Designing a minibinder for D-aminoacyl-tRNA deacylase

This site on D-aminoacyl-tRNA deacylase from Chromohalobacter salexigens poses a mixed chemical problem. A strand bearing hydrophobic side chains and a glutamate lies beside positively charged helical residues, so a binder must accommodate nonpolar surface, polar backbone and both kinds of charge.

Target sequence: MRAVIQRVRHAGVDVDARTTGAIEQGLMVLVGVAPDDTQTRADKMLHKLLGLRVFSDEAGKMNLNVQQVEGGLLLVPQFTLMANTTKGLRPGFDGAAPPAHGEALFDYLVAQARHAWPYVATGEFGADMQVSLLNDGPVTFIVET

Starting binder: GIFRYASAAGIIDFRYVVENVNGGRDLDVEASLDGDAFIYIYDLAEVDDPSLSEDEVVRLLAADAAERFEAARGLELTFLERSDDQ

Folding the sequences together gives this model.
Amino acid sequence: MRAVIQRVRHAGVDVDARTTGAIEQGLMVLVGVAPDDTQTRADKMLHKLLGLRVFSDEAGKMNLNVQQVEGGLLLVPQFTLMANTTKGLRPGFDGAAPPAHGEALFDYLVAQARHAWPYVATGEFGADMQVSLLNDGPVTFIVET
Amino acid sequence: GIFRYASAAGIIDFRYVVENVNGGRDLDVEASLDGDAFIYIYDLAEVDDPSLSEDEVVRLLAADAAERFEAARGLELTFLERSDDQ
Repeated sequence: MRAVIQRVRHAGVDVDARTTGAIEQGLMVLVGVAPDDTQTRADKMLHKLLGLRVFSDEAGKMNLNVQQVEGGLLLVPQFTLMANTTKGLRPGFDGAAPPAHGEALFDYLVAQARHAWPYVATGEFGADMQVSLLNDGPVTFIVET
Repeated sequence: GIFRYASAAGIIDFRYVVENVNGGRDLDVEASLDGDAFIYIYDLAEVDDPSLSEDEVVRLLAADAAERFEAARGLELTFLERSDDQ
């Protein structure tokens, strides 16, 4: 499982001019699912998302996690994260899970996140999404399980 | 601990820790380039070879993390040294 994680002042997802999810301060997370991904890999991803120390403490050091700042998680499915561009400018997507497996693992990640934290918002799997954000930094992390 | 590599982008340090998580042992490997952080998380049990010590498993998985980083960044990494954290 691959995630691109951005620290945000706010973020949101629109589908057909309708907001499906939004957060204020927190993490906007693009999630790609690999063909061999498991619920265990999703659990490890969630543990990392909640524990990443990327928010400033009183001394201005990145020592606080998203839970310590009462921040939101915005989880957005993004199969293009699994793109291979090493062989040219046209991306290959053989590293992405089939849609049914991708949806199952994304829905599992969302369910586990909502059990662990009250401030969880989502995109819509398979929708044509408009993602808006204000990156606070910038601060960006790439995590692979 | 640290695995250090040379590249066209300069020195790339892969910092690693082994942690007890959820009744297992995980290897976390982190590298940074151009202000981006890259984090690779392994279950040490993914290497199903009883002839290997934990340290040998760590070396194999850290090398896999370096390969993933090479592929993602289009860089060629040359191993320099391994060191302990102070």

All structures and outcomes here come from computation, and none reflects a measured affinity. Each variant is compared with the parent, the best design so far, and all mutations are in the binder.

1. Problem: What does F to Y at position 38, in strand 4, do? Solution: It is predicted to improve binding, and this variant becomes the parent. Either ring rests against target I142, so the contacts do not explain why the added hydroxyl helps.

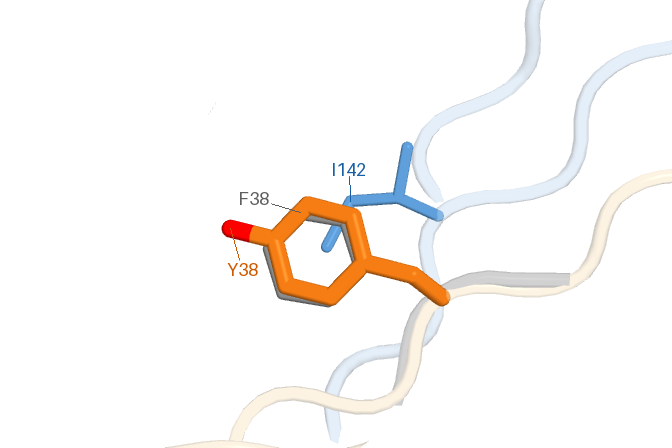
F to Y at position 38 beside target I142, with the old side chain gray, the new one orange and the target blue. The close-ups each come from a single predicted structure, whose polar contacts are dashed; only those that persist from model to model count as bonds in the text.

2. Problem: How does D to Q at position 36, in strand 4, fare? Solution: Predicted binding is about the same, and the parent stays. Aspartate grazes target T140 and I142, and glutamine only T140, suggesting that neither polar side chain contributes much.

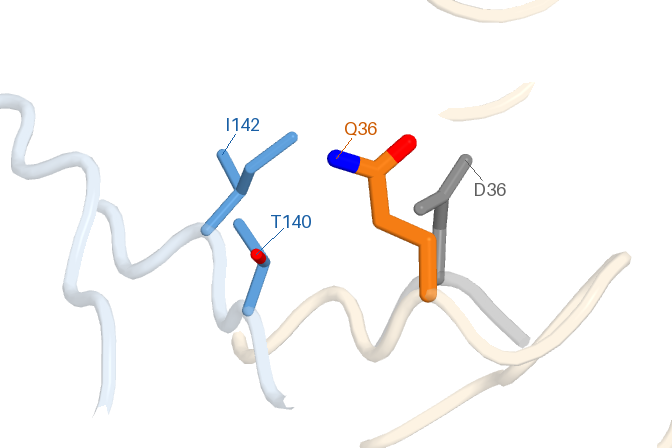
D to Q at position 36, with target T140 and I142.

3. Problem: What follows from D to Y at position 26, in strand 3, with Y to R at position 40, in strand 4? Solution: The pair is predicted to impair binding greatly and is dropped. In the parent, D26 forms a salt bridge with target K44, and Y40 lies against target E144. The variant cannot be placed reliably, and the two effects cannot be separated.

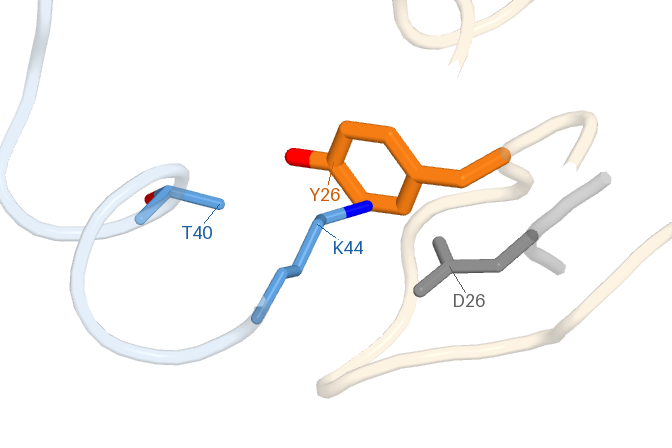
D to Y at position 26, overlaid on the parent's pose, with target T40 and K44.

4. Problem: Does A to V at position 37, in strand 4, matter? Solution: Yes, it is predicted to improve binding and is kept. Both residues touch target F141 and hydrogen-bond through the backbone to target I142. Valine adds a backbone bond to target T140, although binder D43 loses contact with target K44. Its beta-branched side chain favors strands and may steady the pairing.

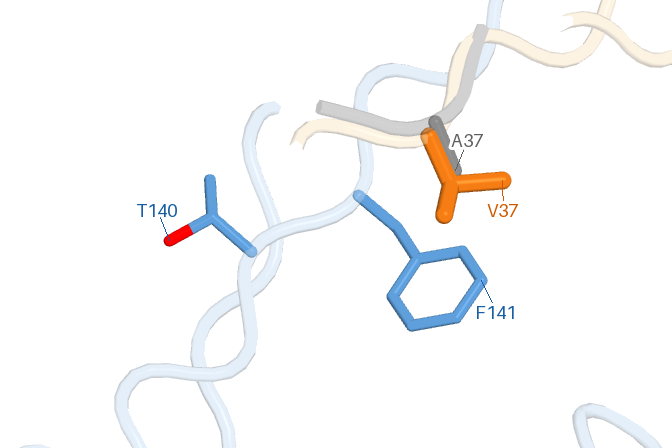
A to V at position 37, with target T140 and F141.

5. Problem: What about G to S at position 24, in strand 3? Solution: Serine is predicted to improve binding and joins the parent. Glycine has no lasting contact, whereas serine hydrogen-bonds to target K44, and binder V21 now meets target H47. A small hydroxyl group plausibly suits the lysine's amine.

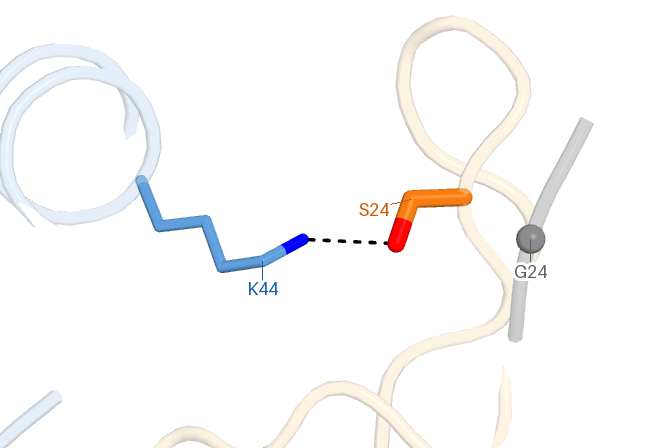
G to S at position 24, with target K44.

6. Problem: How does I to Y at position 41, in strand 4, compare? Solution: Predicted binding hardly moves, so isoleucine stays. The backbone bond to target E144 and contact with target K48 persist, while the ring trades target T145 for K44 and H47. Binder V37 loses its bond to target T140, and binder I39 its contact with K48, so gains and losses may cancel.

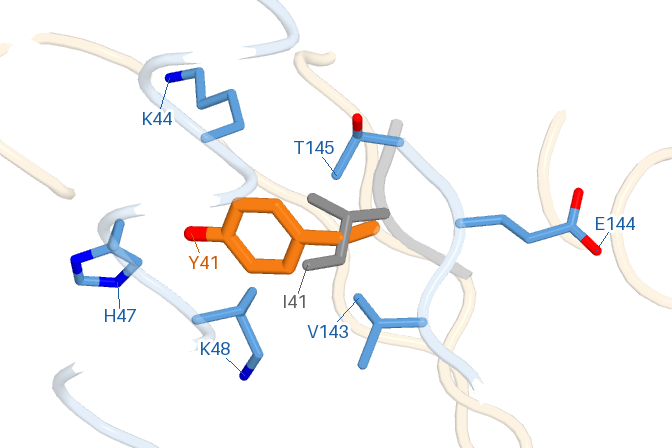
I to Y at position 41, with target K44, H47, K48, E144 and T145.

7. Problem: What is the effect of I to V at position 39, in strand 4? Solution: The prediction is essentially unchanged, and the parent stands. The shorter side chain loses target F141 but still reaches K48 and V143, and the backbone bonds to target I142 and E144 remain. That lost contact appears dispensable.

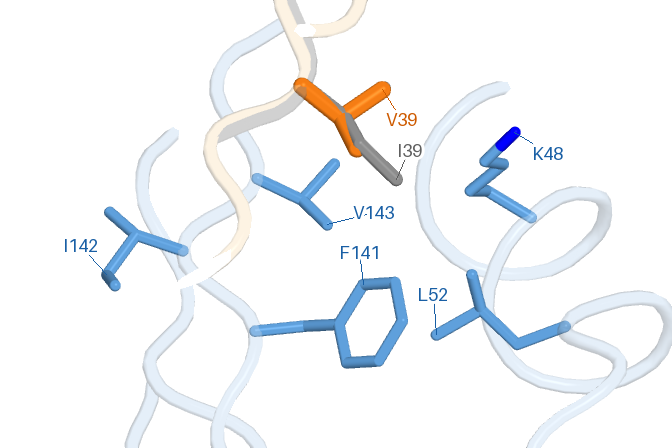
I to V at position 39, with target K48, F141 and V143.

8. Problem: What happens with S to E at position 24? Solution: Glutamate is predicted to impair binding, so serine remains. A salt bridge to target K44 replaces the hydrogen bond. That looks attractive, but it may not repay the cost of ordering and partly desolvating a long, charged side chain.

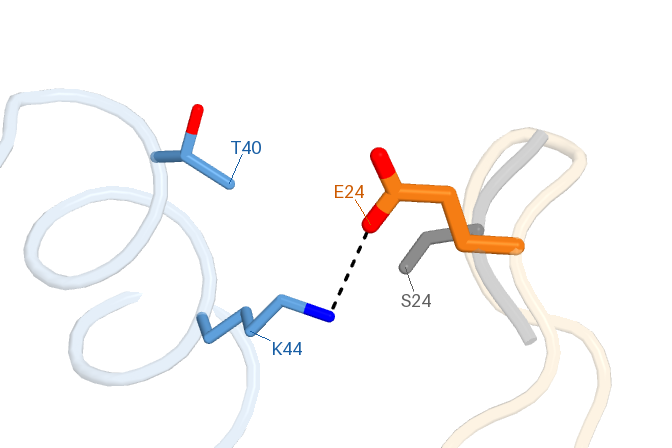
S to E at position 24, with target T40 and K44.

9. Problem: How does the design respond to R to P at position 68, in helix 1? Solution: Proline is predicted to impair binding severely and is rejected. Arginine's salt bridge with target E144 dwindles to a glancing contact, though binder D43 gains a bridge to target K44. Proline lacks a backbone amide hydrogen and probably disturbs the helix.

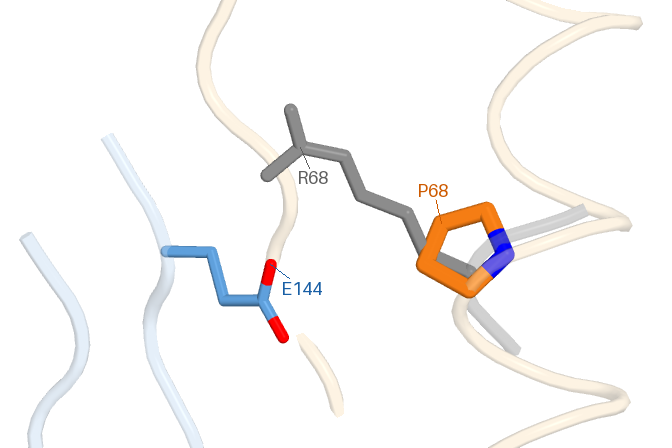
R to P at position 68, with target E144.

10. Problem: What comes of D to I at position 36 together with E to K at position 76, in a loop? Solution: Together they are predicted to improve binding, and both carry forward. Isoleucine settles against target I142, which aspartate only brushes, while neither residue at 76 holds a steady target contact. The hydrophobic match is a plausible cause, but neither mutation is tested alone.

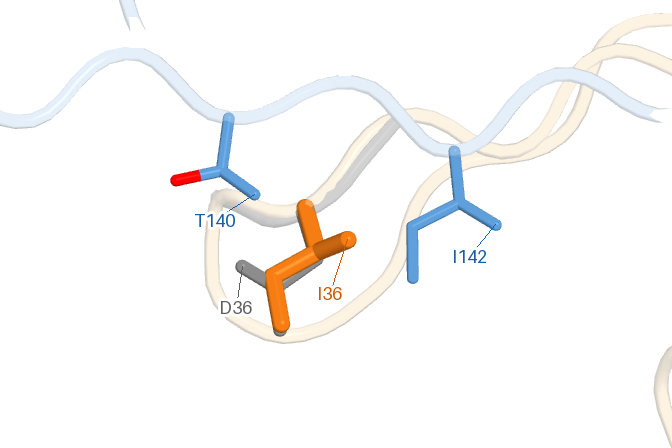
D to I at position 36, with target T140 and I142.

11. Problem: What does V to F at position 37 do? Solution: It is predicted to impair binding sharply, and valine stays. Valine touches target F141 and pairs with the backbone of target T140 and I142, whereas the variant has no dependable placement. The ring may be too bulky here.

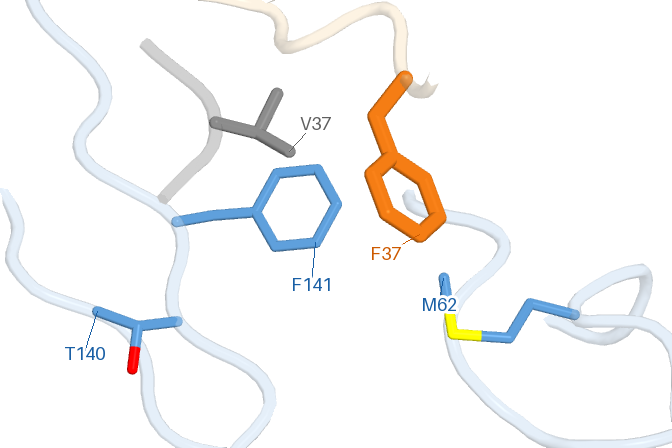
V to F at position 37, overlaid on the parent's pose, with target M62, T140 and F141.

12. Problem: How does I to E at position 39 fare? Solution: This mutation is predicted to impair binding and is set aside. Glutamate keeps the backbone bonds and the contacts with target K48 and V143, loses F141, and adds a salt bridge to K48. Since valine loses F141 harmlessly, the likelier cost is placing a charge among hydrophobic groups.

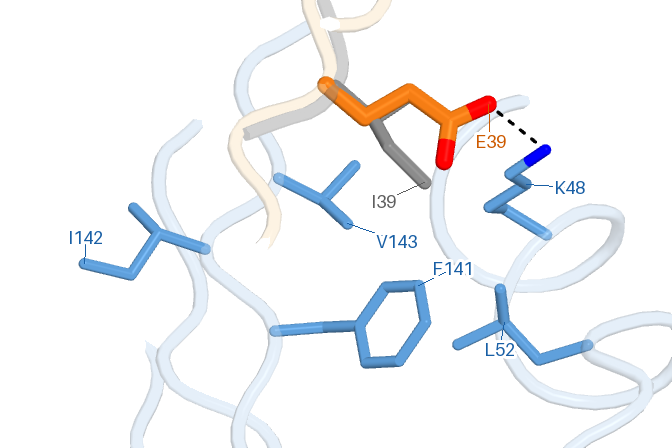
I to E at position 39, with target K48, F141 and V143.

13. Problem: And V to R at position 37? Solution: Arginine is predicted to impair binding, so the parent is retained. Contact with target F141 and the backbone bonds to T140 and I142 all survive, leaving the result unexplained by contacts. A long, charged side chain may support this strand less well than valine.

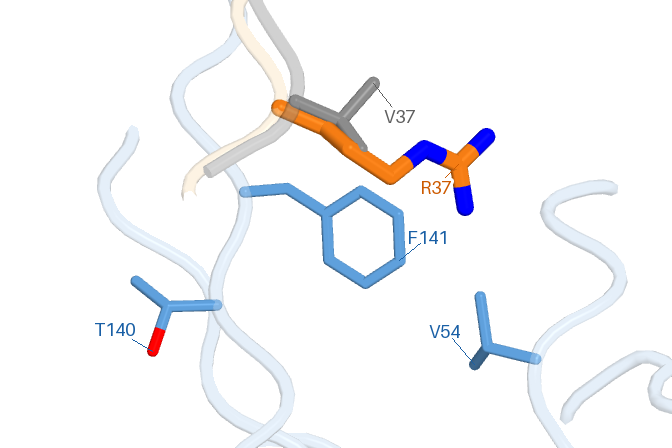
V to R at position 37, with target V54, T140 and F141.

14. Problem: What results from V to Y at position 37 plus Y to F at position 40? Solution: The combination is predicted to impair binding and is not kept. Both positions retain their contacts, while binder I41 exchanges target K44 for V143. Bulk at 37 or the missing hydroxyl at 40 could be responsible.

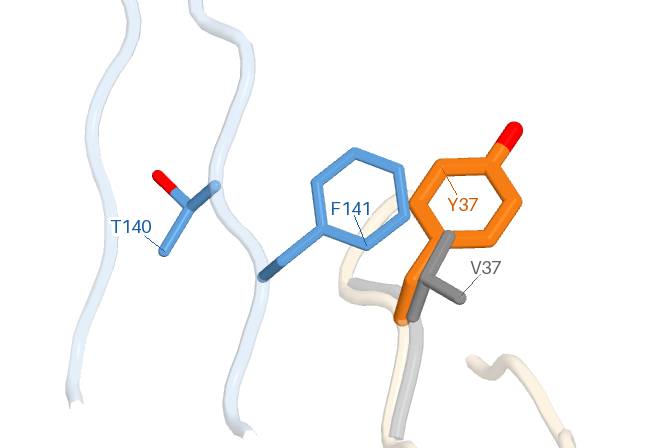
V to Y at position 37, with target T140 and F141.

15. Problem: What is the effect of Y to K at position 40? Solution: Lysine is predicted to impair binding greatly, and tyrosine remains. The parent's ring lies against target E144, but the variant's position on the target is uncertain. Although lysine could attract that glutamate, a broad ring seems more useful than an opposite charge.

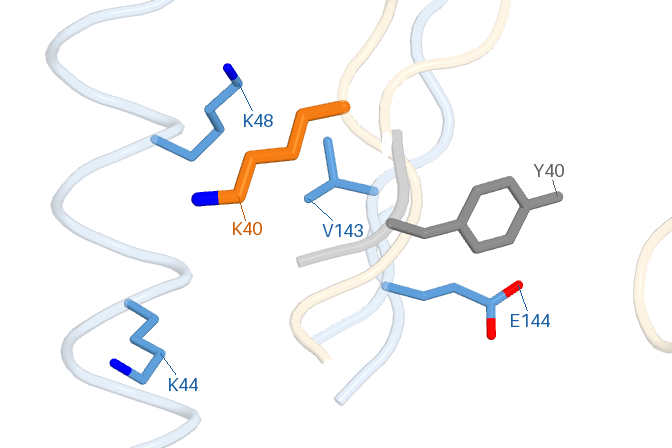
Y to K at position 40, overlaid on the parent's pose, with target K44, K48, V143 and E144.

16. Problem: What if Y to K at position 40 comes with I to H at position 41? Solution: This variant is predicted to impair binding heavily and is discarded. Both positions keep their contacts, and binder Y38 gains packing and a hydrogen bond with target E144. However, binder D26 and D43 no longer pack against target K44, nor binder I39 against target K48. Lysine alone is damaging, so histidine's share is unclear.

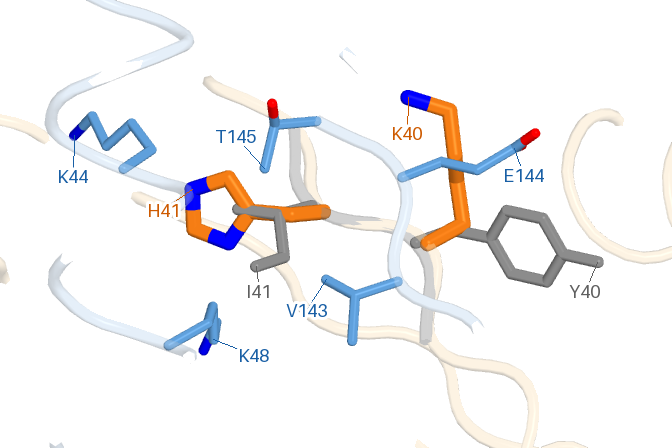
Y to K at position 40 and I to H at position 41, with target K44, K48, E144 and T145.

17. Problem: How does R to E at position 68 compare? Solution: Reversing the charge is predicted to impair binding, so arginine stays. The salt bridge gives way to a negative charge near target E144, which probably repels it. Binder I41 also loses contact with target K44.

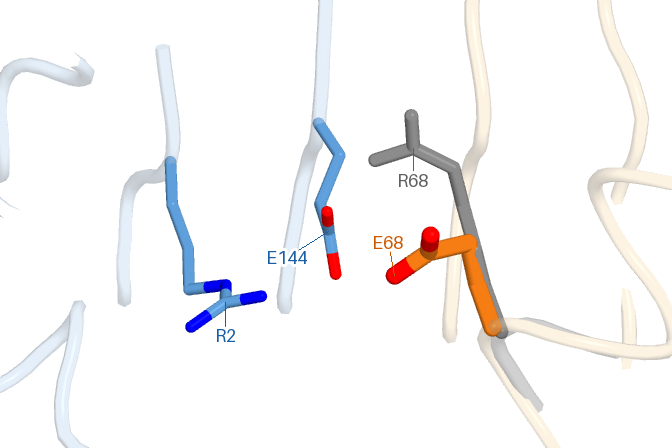
R to E at position 68, with target R2 and E144.

18. Problem: What about R to K at position 68? Solution: Predicted binding stays about level, and the parent is unchanged. Lysine only skims target E144, so arginine's salt bridge appears inessential. This suggests that proline and glutamate do harm beyond removing the bridge.

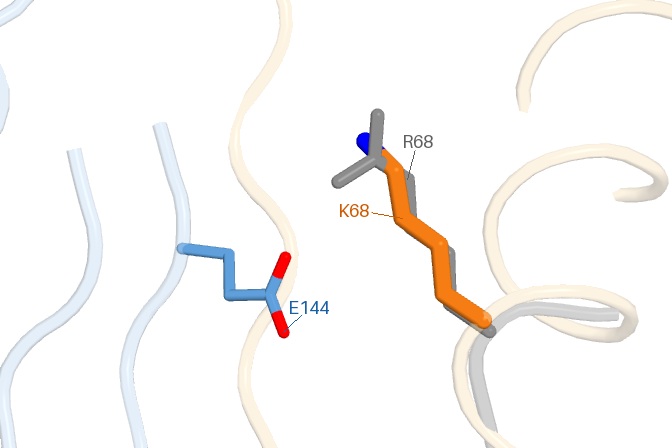
R to K at position 68, with target E144.

The best design is variant 10, which is predicted to bind far better than the start. It carries the new residues S24, I36, V37, Y38 and K76.

Final binder: GIFRYASAAGIIDFRYVVENVNGSRDLDVEASLDGIVYIYIYDLAEVDDPSLSEDEVVRLLAADAAERFEAARGLKLTFLERSDDQ

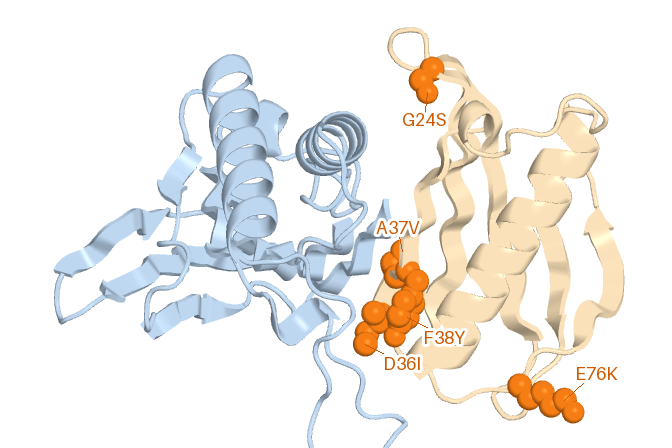
The final complex, with the target pale blue, the binder pale orange and side chains that differ from the start as orange spheres.

The predictions favor a binder that pairs strand to strand with this target, using the backbone of positions 37, 39 and 41 to hydrogen-bond with target T140, I142 and E144. Valine does best among the residues tried at 37, position 39 accepts isoleucine or valine, and 41 accepts isoleucine or tyrosine. On the strand's other face, tyrosine is favored at 38 and 40, against target I142 and E144 respectively. Isoleucine at 36 also covers I142, though its support comes only alongside lysine at 76.

Around this core, the modelled interface is largely polar. Binder S24 and D26 meet target K44, binder D28 meets target K48, and binder E46 meets target R41, although only the serine's benefit is isolated. Arginine or lysine serves at 68. The predictions disfavor large side chains at 37, glutamate at 24, 39 or 68, lysine at 40 and proline at 68. A new salt bridge is not enough by itself, since the side chain must also suit its surroundings.